An antibody Fv against CutA, substitution by substitution

The surface covered by this antibody lay on CutA, a divalent-cation tolerance protein from Thermoprotei. On one side, strands presented aromatic rings among glutamates. On the other, helices displayed charged side chains, and between the two ran a loop bearing proline, tyrosine and lysine.

The target sequence was: MAALVVLVTAPKGDGTRIAKELLDGKVAACVNVIPGVHSSYWWEGKVEEAEEDLLIIKTTEEAYDRLEELIRRVHPYKVPEVLALRVERGLPEYLSWLEGSVSPRGQQAKA

The starting antibody was: VH: QVQLVQSGAEVKKPGASVKVSCKAFGYTFNPLPLHWVRQAPGQGLEWVGWIIPDSGETNYAQKFQGRVTMTRDTSISTAYMELSRLRSDDTAVYYCARAKDPRRPGLIWGQGTMVTVSS VL: DIQMTQSPSSVSASVGDRVTIACRASESIFIKLNWYQQRPGKAPQLLIYAAYHLESGVPSRFSGSGSGTDFTLTINSLQPEDFATYYCQQDLSDSLTFGGGTKLEIK

The two are predicted to dock like this:
């Protein structure tokens, strides 16, 4: 069972709303929202620019499909940036908490 | 800036077919759907279907299954919609439309092609 | 398929009035609702995406609200250029579904 850090960009000001949706949906243990991201990207032969929020989402591989599904529904973009990175190492107590927070059985607060 | 330019108006008889073209300027096709939407005189907007220019994959509204064919020629950045077995209630302006930006929803639209079906 | 029901079908109003247009989806579309304005003889133009985000260049007198199944477009202090037809459109699925339209006419 591997922990994931998932990077998502969103329209300026939407990061906090999306973070709440993901936490309420029990598909993420923690979401950091970083405002003030200047995005540059290729689109149709030109470089386009935008101001965005960056979400740094902590979840598990087991929860990823549920996370992606919820993002598709609550994210204002048609094709949002959603990129998962595997956590190679982490503080064991943090990783244990992370798994418990997004596990369907562990979320019943039986610990 | 992407611009969609459509073929000219068509007058057809019932039972015939029509093929409308939509040429993209300012960039070639991308992996996002290009939609076809029609509007009968004095009526609302009705989705006909989409084509993904890169793959050629299509999805048609149920009402048009069996009568519509959408194709593309990527070498000239042009999409096509062909509607067969025309009837008078197919009289409409036919629009092509596609995403302006991969992140924000919403479409840019061609100028429309009037197709008139009359006996 | 997701069906979109728009009301009213037409409304008469004066310059300076406040107008509200409703759109209802047959099932939850979350915030995946766009609003378009169409002037006679022109293609539709995007006003609002994702229920409440104004498209660039759209005046602040336009606003959108709602989520789930019930959505509202509001135009504060109508201007002469706002007399047009307005369409809602669901954007949850890959197929496009439009409301029936609301024609806004000068009283």
């Amino acid at each position: 069972m591997a922990a994931l850090v998932v990077l998502v960009t969103a329209p300026k000001g939407d990061g906090t709303r999306i973070a709440k949706e993901l936490l309420d949906g029990k598909v993420a243990a923690c979401v950091n929202v970083i405002p003030g991201v200047h995005s540059s990207y290729w689109w149709e032969g030109k470089v386009e620019e935008a101001e965005e929020d960056l979400l740094i989402i902590k979840t598990t591989e087991e929860a990823y499909d549920r996370l992606e599904e919820l993002i598709r529904r609550v994210h204002p973009y048609k094709v949002p940036e959603v990129l998962a990175l595997r956590v190679e190492r982490g503080l064991p107590e943090y990783l244990s908490w992370l798994e418990g927070s997004v596990s369907p059985r562990g979320q019943q607060a039986k610990a | 800036q992407v611009q969609l330019v459509q073929s000219g108006a068509e007058v057809k008889k019932p039972g015939a077919s029509v093929k409308v073209s939509c040429k993209a300027f300012g960039y070639t096709f991308n992996p996002l759907p290009l939609h076809w939407v029609r509007q009968a005189p004095g009526q609302g907007l009705e989705w006909v279907g989409w084509i993904i220019p890169d793959s050629g994959e299509t999805n048609y509204a149920q009402k048009f299954q069996g009568r519509v064919t959408m194709t593309r020629d990527t070498s000239i950045s042009t999409a096509y919609m062909e509607l067969s077995r025309l009837r008078s209630d197919d009289t409409a302006v036919y629009y092509c439309a596609r995403a302006k930006d991969p992140r924000r929803p919403g479409l840019i639209w061609g100028q429309g092609t009037m197709v008139t079906v009359s006996s | 398929d997701i069906q979109m029901t728009q009301s009213p079908s037409s409304v008469s109003a004066s310059v300076g009035d406040r107008v509200t247009i409703a759109c209802r989806a047959s099932e939850s579309i979350f915030i995946k609702l766009n609003w378009y304005q169409q002037r006679p003889g022109k293609a539709p133009q995007l006003l609002i995406y994702a229920a409440y985000h104004l498209e660039s260049g759209v005046p602040s007198r336009f606003s959108g609200s709602g989520s789930g199944t019930d959505f509202t477009l509001t135009i504060n202090s109508l201007q002469p250029e706002d007399f047009a037809t307005y369409y809602c459109q669901q954007d949850l699925s890959d197929s496009l579904t439009f409301g029936g339209g609301t024609k806004l006419e000068i009283k």

Every structure here came from a model, and every effect on binding was computed from those structures rather than measured. Residues were numbered sequentially along each chain, not by an antibody scheme.

At the start, heavy-chain CDR-H3 lay against the target's Tyr41, Trp43 and Glu52, the light chain covered its Asp14, Arg17 and Arg73, and both chains reached its loop around Pro76 and Lys78. Each mutant was compared with the parent, the best design up to that point.

Heavy-chain R103K + light-chain H53R left predicted binding about the same, and the parent stayed. Like arginine, the lysine lay against target Tyr41 and Tyr77 and paired with Glu52, although a backbone hydrogen bond to Lys78 disappeared. Light-chain Arg53 turned a hydrogen bond with target Asp14 into a salt bridge, without evident net benefit.

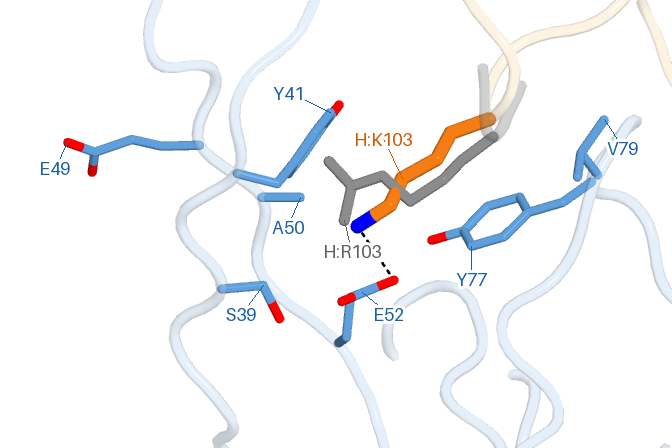
Heavy-chain R103K is shown near Tyr41, Glu52 and Tyr77, with the old side chain gray, the new one orange and target residues blue. Throughout, dashed lines are the polar contacts of just the one model drawn; a bond that most other predictions lack is treated as absent in the text.

With heavy-chain N30W + P105N, the modelled interface held level, and neither substitution was kept. The tryptophan touched target Trp43, as asparagine had, while heavy-chain Asn105 hydrogen-bonded to the backbone of target Pro76. Losses elsewhere, including the salt bridge from heavy-chain Arg98 to target Glu44, may have offset that gain.

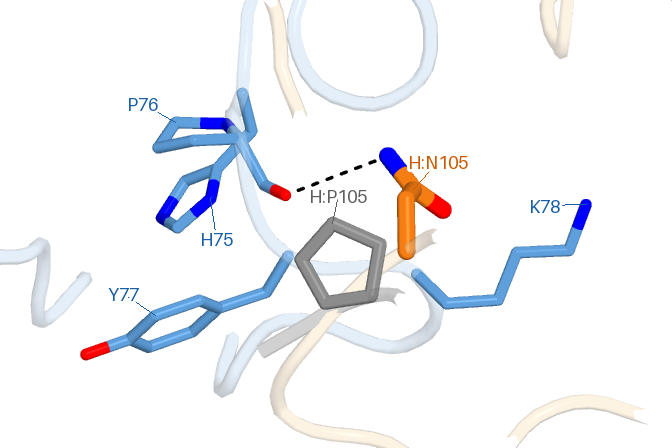
Heavy-chain P105N is shown beside target Pro76 and Lys78.

Heavy-chain R104E + light-chain K32Y was predicted to bind far worse and was discarded. In the parent, light-chain Lys32 had hydrogen-bonded to the target backbone at Arg72, His75 and Tyr77, whereas heavy-chain Arg104 only grazed Tyr77. An ammonium group suits the exposed carbonyls at a helix end, so losing it was a plausible cause. The mutant could not be placed reliably, however, and the charge reversal may also have mattered.

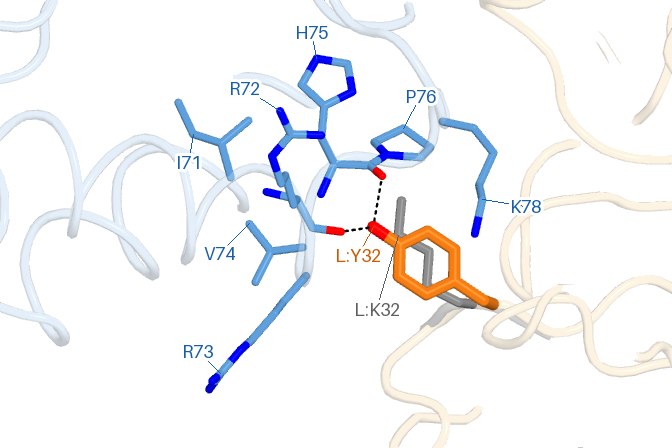
Light-chain K32Y is shown with target Arg72, Arg73 and His75.

Heavy-chain D101I improved the modelled interface and gave a new parent. This CDR-H3 aspartate had hydrogen-bonded to target Tyr41, and the isoleucine merely brushed Trp43 and Val79. The new packing came elsewhere, with heavy-chain Leu32 meeting target Lys78 and Val79, and heavy-chain Ala99 also meeting Lys78. Although some contacts with target Trp43 and Glu44 were lost, a nonpolar residue seemingly let the heavy chain settle against the target loop.

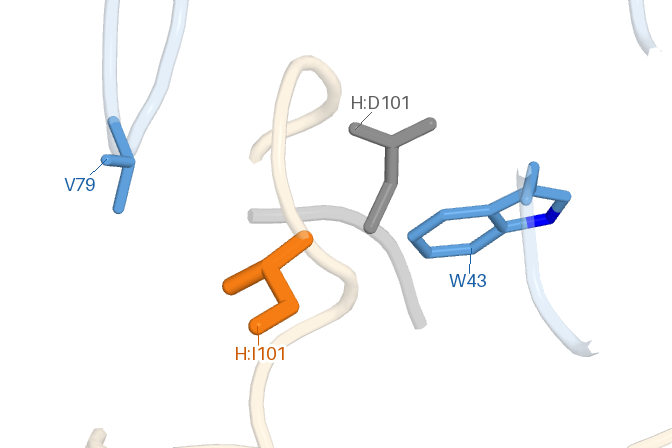
Heavy-chain D101I is shown near target Trp43 and Val79, with the old binder laid onto the new pose.

Heavy-chain Y27D made no appreciable difference to predicted binding and was dropped. Neither residue at this CDR-H1 position kept in steady touch with the target.

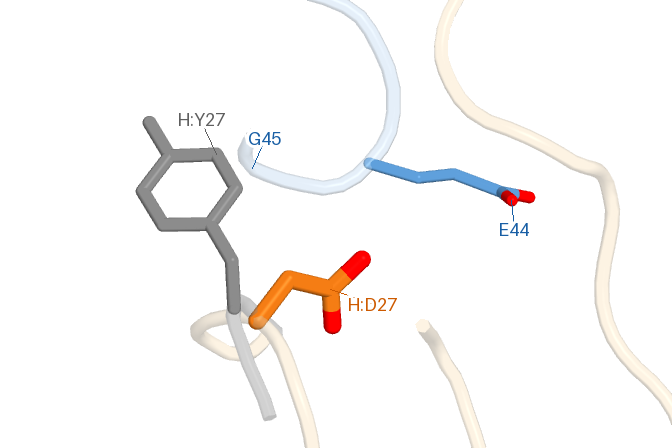
Heavy-chain Y27D is shown with target Glu44 and Gly45.

The modelled interface deteriorated with heavy-chain P105Y, so proline stayed. Proline had rested on target Lys78, and tyrosine spread across Pro76 and Tyr77 as well. But heavy-chain Arg103 lost its backbone hydrogen bond to Lys78, suggesting that the bulky ring won its extra contact by displacing CDR-H3.

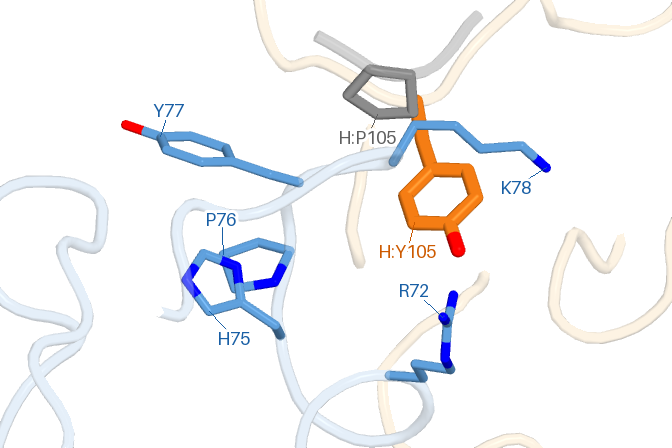
Heavy-chain P105Y is shown beside target Pro76, Tyr77 and Lys78.

Heavy-chain Y27R + light-chain F30A was predicted to bind much like the parent and was not adopted. The arginine found no stable partner, and the alanine gave up most of phenylalanine's packing against target Arg73. A new hydrogen bond from the backbone of light-chain Ser28 to Arg73 may have helped compensate.

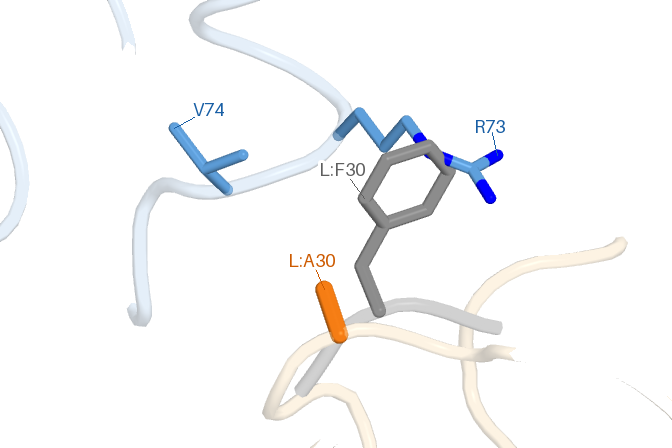
Light-chain F30A is shown with target Arg73 and Val74.

After heavy-chain K100A + light-chain H53Y, predicted binding was essentially unchanged, and the parent stood. Alanine still touched target Trp43 and also met Glu44. Tyrosine preserved histidine's contacts with target Pro11 and Asp14 while adding Pro76. Neither original side chain appeared indispensable.

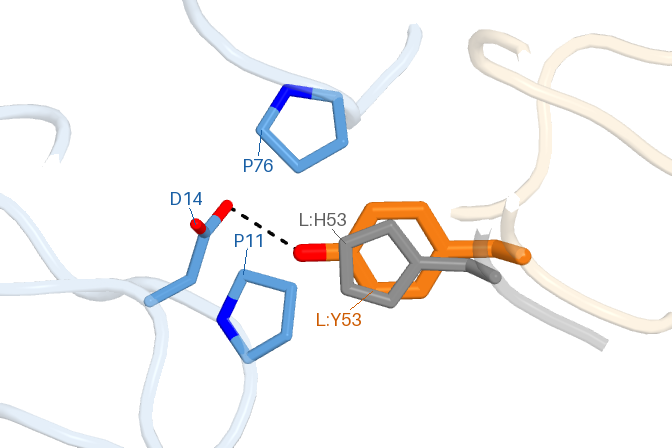
Light-chain H53Y is shown among target Pro11, Asp14 and Pro76.

Heavy-chain P105Y + light-chain K32T made the modelled interface deteriorate sharply and was rejected. No dependable pose emerged. Since P105Y alone had done less harm to the same parent, the light-chain substitution probably added to the damage. Threonine, short and uncharged, was ill equipped to replace lysine's bonds to the target backbone.

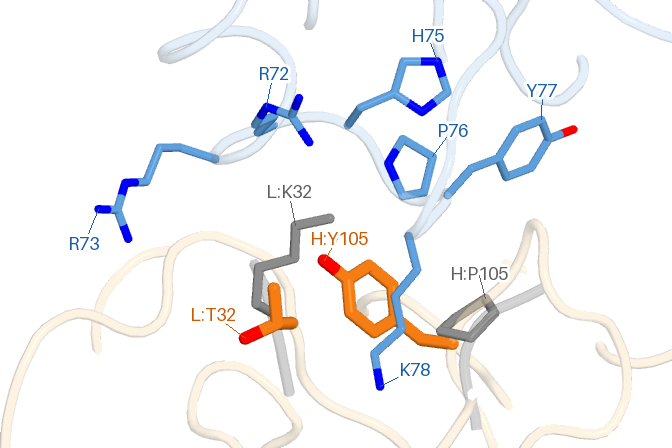
Heavy-chain P105Y + light-chain K32T is shown with target Arg72, His75, Pro76 and Tyr77.

Heavy-chain P105A + light-chain F30Y was predicted to bind better and became the parent. The tyrosine retained the packing against target Arg73 and extended it to Val74, while the alanine only skimmed Pro76 and Lys78. The backbone hydrogen bond to target Lys78 passed from heavy-chain Arg103 to Arg104, and light-chain Asp94 gained a salt bridge to the same lysine. Removing proline may have freed CDR-H3 to adjust, but neither substitution was tested alone.

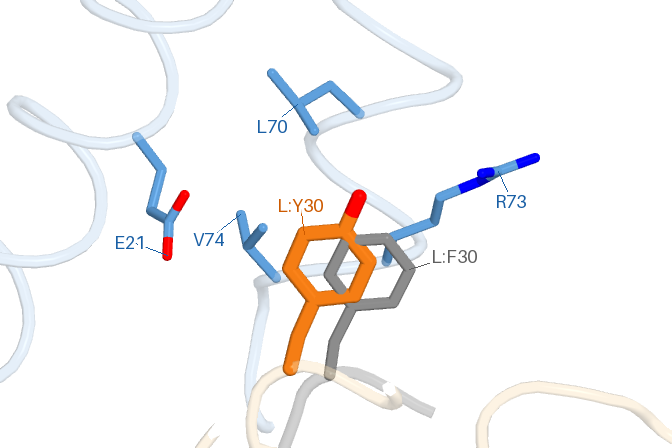
Light-chain F30Y is shown near target Glu21, Arg73 and Val74.

Predicted binding became far worse with heavy-chain R103L + light-chain D94Q, and the pair was set aside. The arginine had lain against target Tyr41 and Tyr77, hydrogen-bonded to Thr9 and formed salt bridges with Glu52 and Glu81. Leucine touched Trp43 instead, and the glutamine lost aspartate's salt bridge to target Lys78. Taking the positive charge from an aromatic, acidic site seemed the larger loss, though the two effects were not separated.

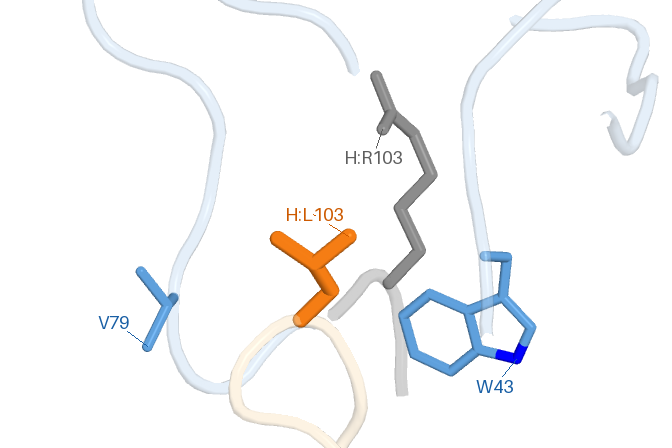
Heavy-chain R103L is shown near target Trp43 and Val79, with the old binder superimposed on the new pose.

Heavy-chain I101T + light-chain H53F was predicted to bind worse and went no further. Isoleucine had by now been packing against target Lys78 and Val79, whereas the smaller, more polar threonine met Trp43. The phenylalanine stayed against target Pro11 and Pro76 but could not hydrogen-bond to Asp14.

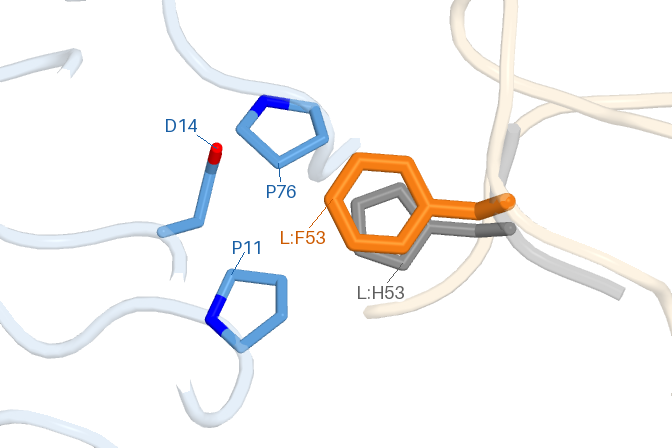
Light-chain H53F is shown with target Pro11, Asp14 and Pro76.

Light-chain H53F alone left the modelled interface about as good as before and was not retained. Simple packing against target Asp14 replaced the hydrogen bond at no clear cost. That pointed to heavy-chain I101T as the likely liability in the preceding mutant.

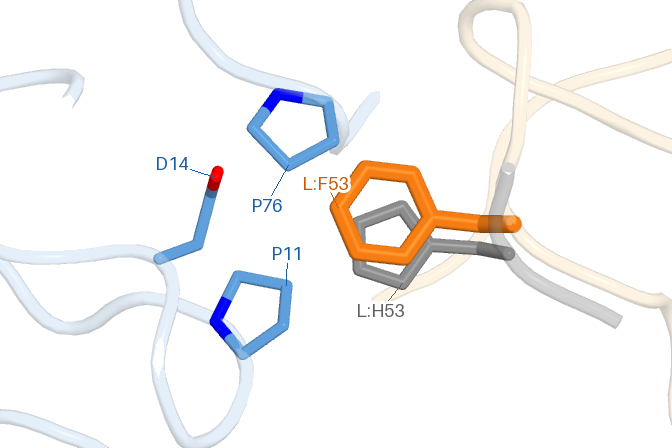
Light-chain H53F is shown beside target Pro11, Asp14 and Pro76.

With heavy-chain Y27K + R104K, the modelled interface improved, and both substitutions entered the parent. Heavy-chain Lys27 rested against target Glu44, which tyrosine had hardly reached. Heavy-chain Lys104 kept the backbone bond to target Lys78 but gave up arginine's packing on Trp43 and salt bridge with Glu48. Meanwhile, heavy-chain Ile101 and Pro102 gained contact with target Trp43 and Tyr41, respectively. A closer fit to those rings may have outweighed the losses, but the credit belonged to the pair.

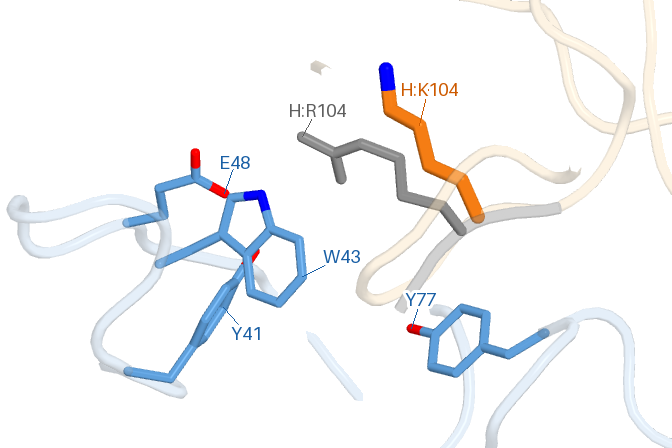
Heavy-chain R104K is shown among target Tyr41, Trp43, Glu48 and Tyr77.

Light-chain Y52N scarcely moved predicted binding, so tyrosine remained. Its hydrogen bonds to target Asp14 and Arg17 vanished, and asparagine made no lasting contact in their place. The contacts did not explain why this cost so little.

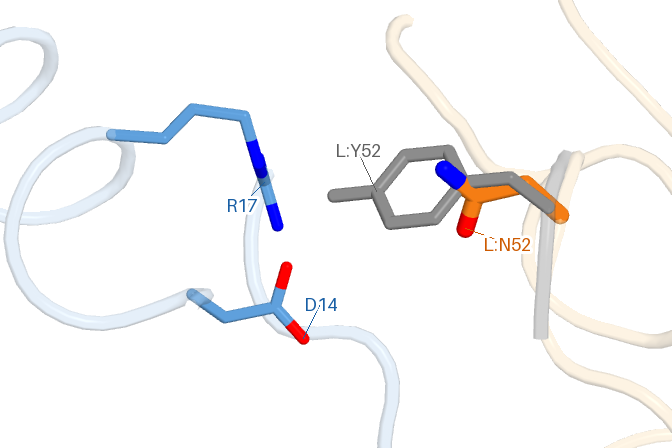
Light-chain Y52N is shown with target Asp14 and Arg17.

Light-chain I31V + L92D was predicted to bind far worse and was discarded. Isoleucine had spanned target Arg17, Val74 and Pro76, but the shorter valine reached only Arg17. The aspartate exchanged leucine's packing against target Arg73 for a salt bridge, while light-chain Asp94 lost its own to target Lys78. The new charge pair apparently could not make up for these losses, though neither substitution could be blamed alone.

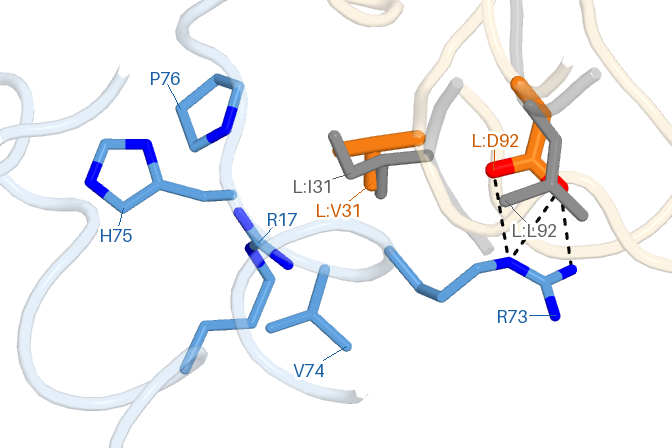
Light-chain I31V + L92D is shown with target Arg17, Arg73, Val74 and Pro76.

The best design overall carried heavy-chain Y27K + D101I + R104K + P105A and light-chain F30Y. Its interface was modelled with confidence, and it was predicted to bind far better than the starting antibody.

Its sequence was: VH: QVQLVQSGAEVKKPGASVKVSCKAFGKTFNPLPLHWVRQAPGQGLEWVGWIIPDSGETNYAQKFQGRVTMTRDTSISTAYMELSRLRSDDTAVYYCARAKIPRKAGLIWGQGTMVTVSS VL: DIQMTQSPSSVSASVGDRVTIACRASESIYIKLNWYQQRPGKAPQLLIYAAYHLESGVPSRFSGSGSGTDFTLTINSLQPEDFATYYCQQDLSDSLTFGGGTKLEIK

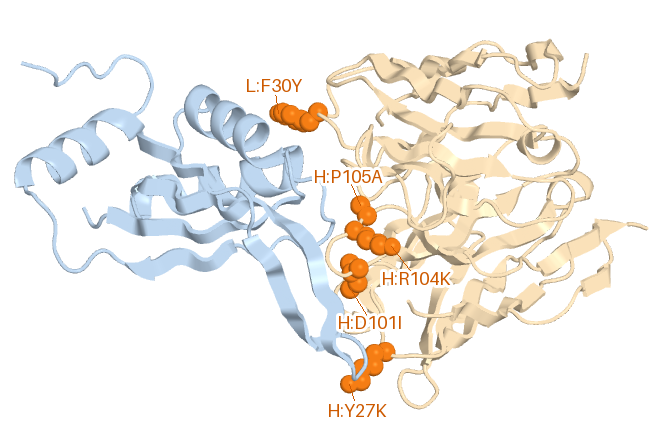
The whole final complex is shown with the target pale blue, the binder pale orange and the side chains that differ from the start as orange spheres.

Taken together, the predictions favored two long, positively charged anchors. One was heavy-chain Arg103, among the target's tyrosines and glutamates, where lysine also appeared acceptable in an early mutant. The other was light-chain Lys32, against the target backbone at Arg72 and His75. Around them, the models favored nonpolar packing from heavy-chain Ile101 and light-chain Ile31 and Leu92, with light-chain Asp91 and Asp94 pairing with target Lys78. Heavy-chain Ala105 with light-chain Tyr30 was preferred as a pair, as were lysines at heavy-chain positions 27 and 104, while light-chain positions 52 and 53 were tolerant of change.

The predictions argued against a bulky ring at heavy-chain position 105 and, mostly on evidence from paired substitutions, against removing either anchor's charge or making the nonpolar contacts smaller or more polar. Extra salt bridges or hydrogen bonds were no guarantee of better predicted binding, which seemed to depend more on a close fit around the target's loop from His75 to Val79.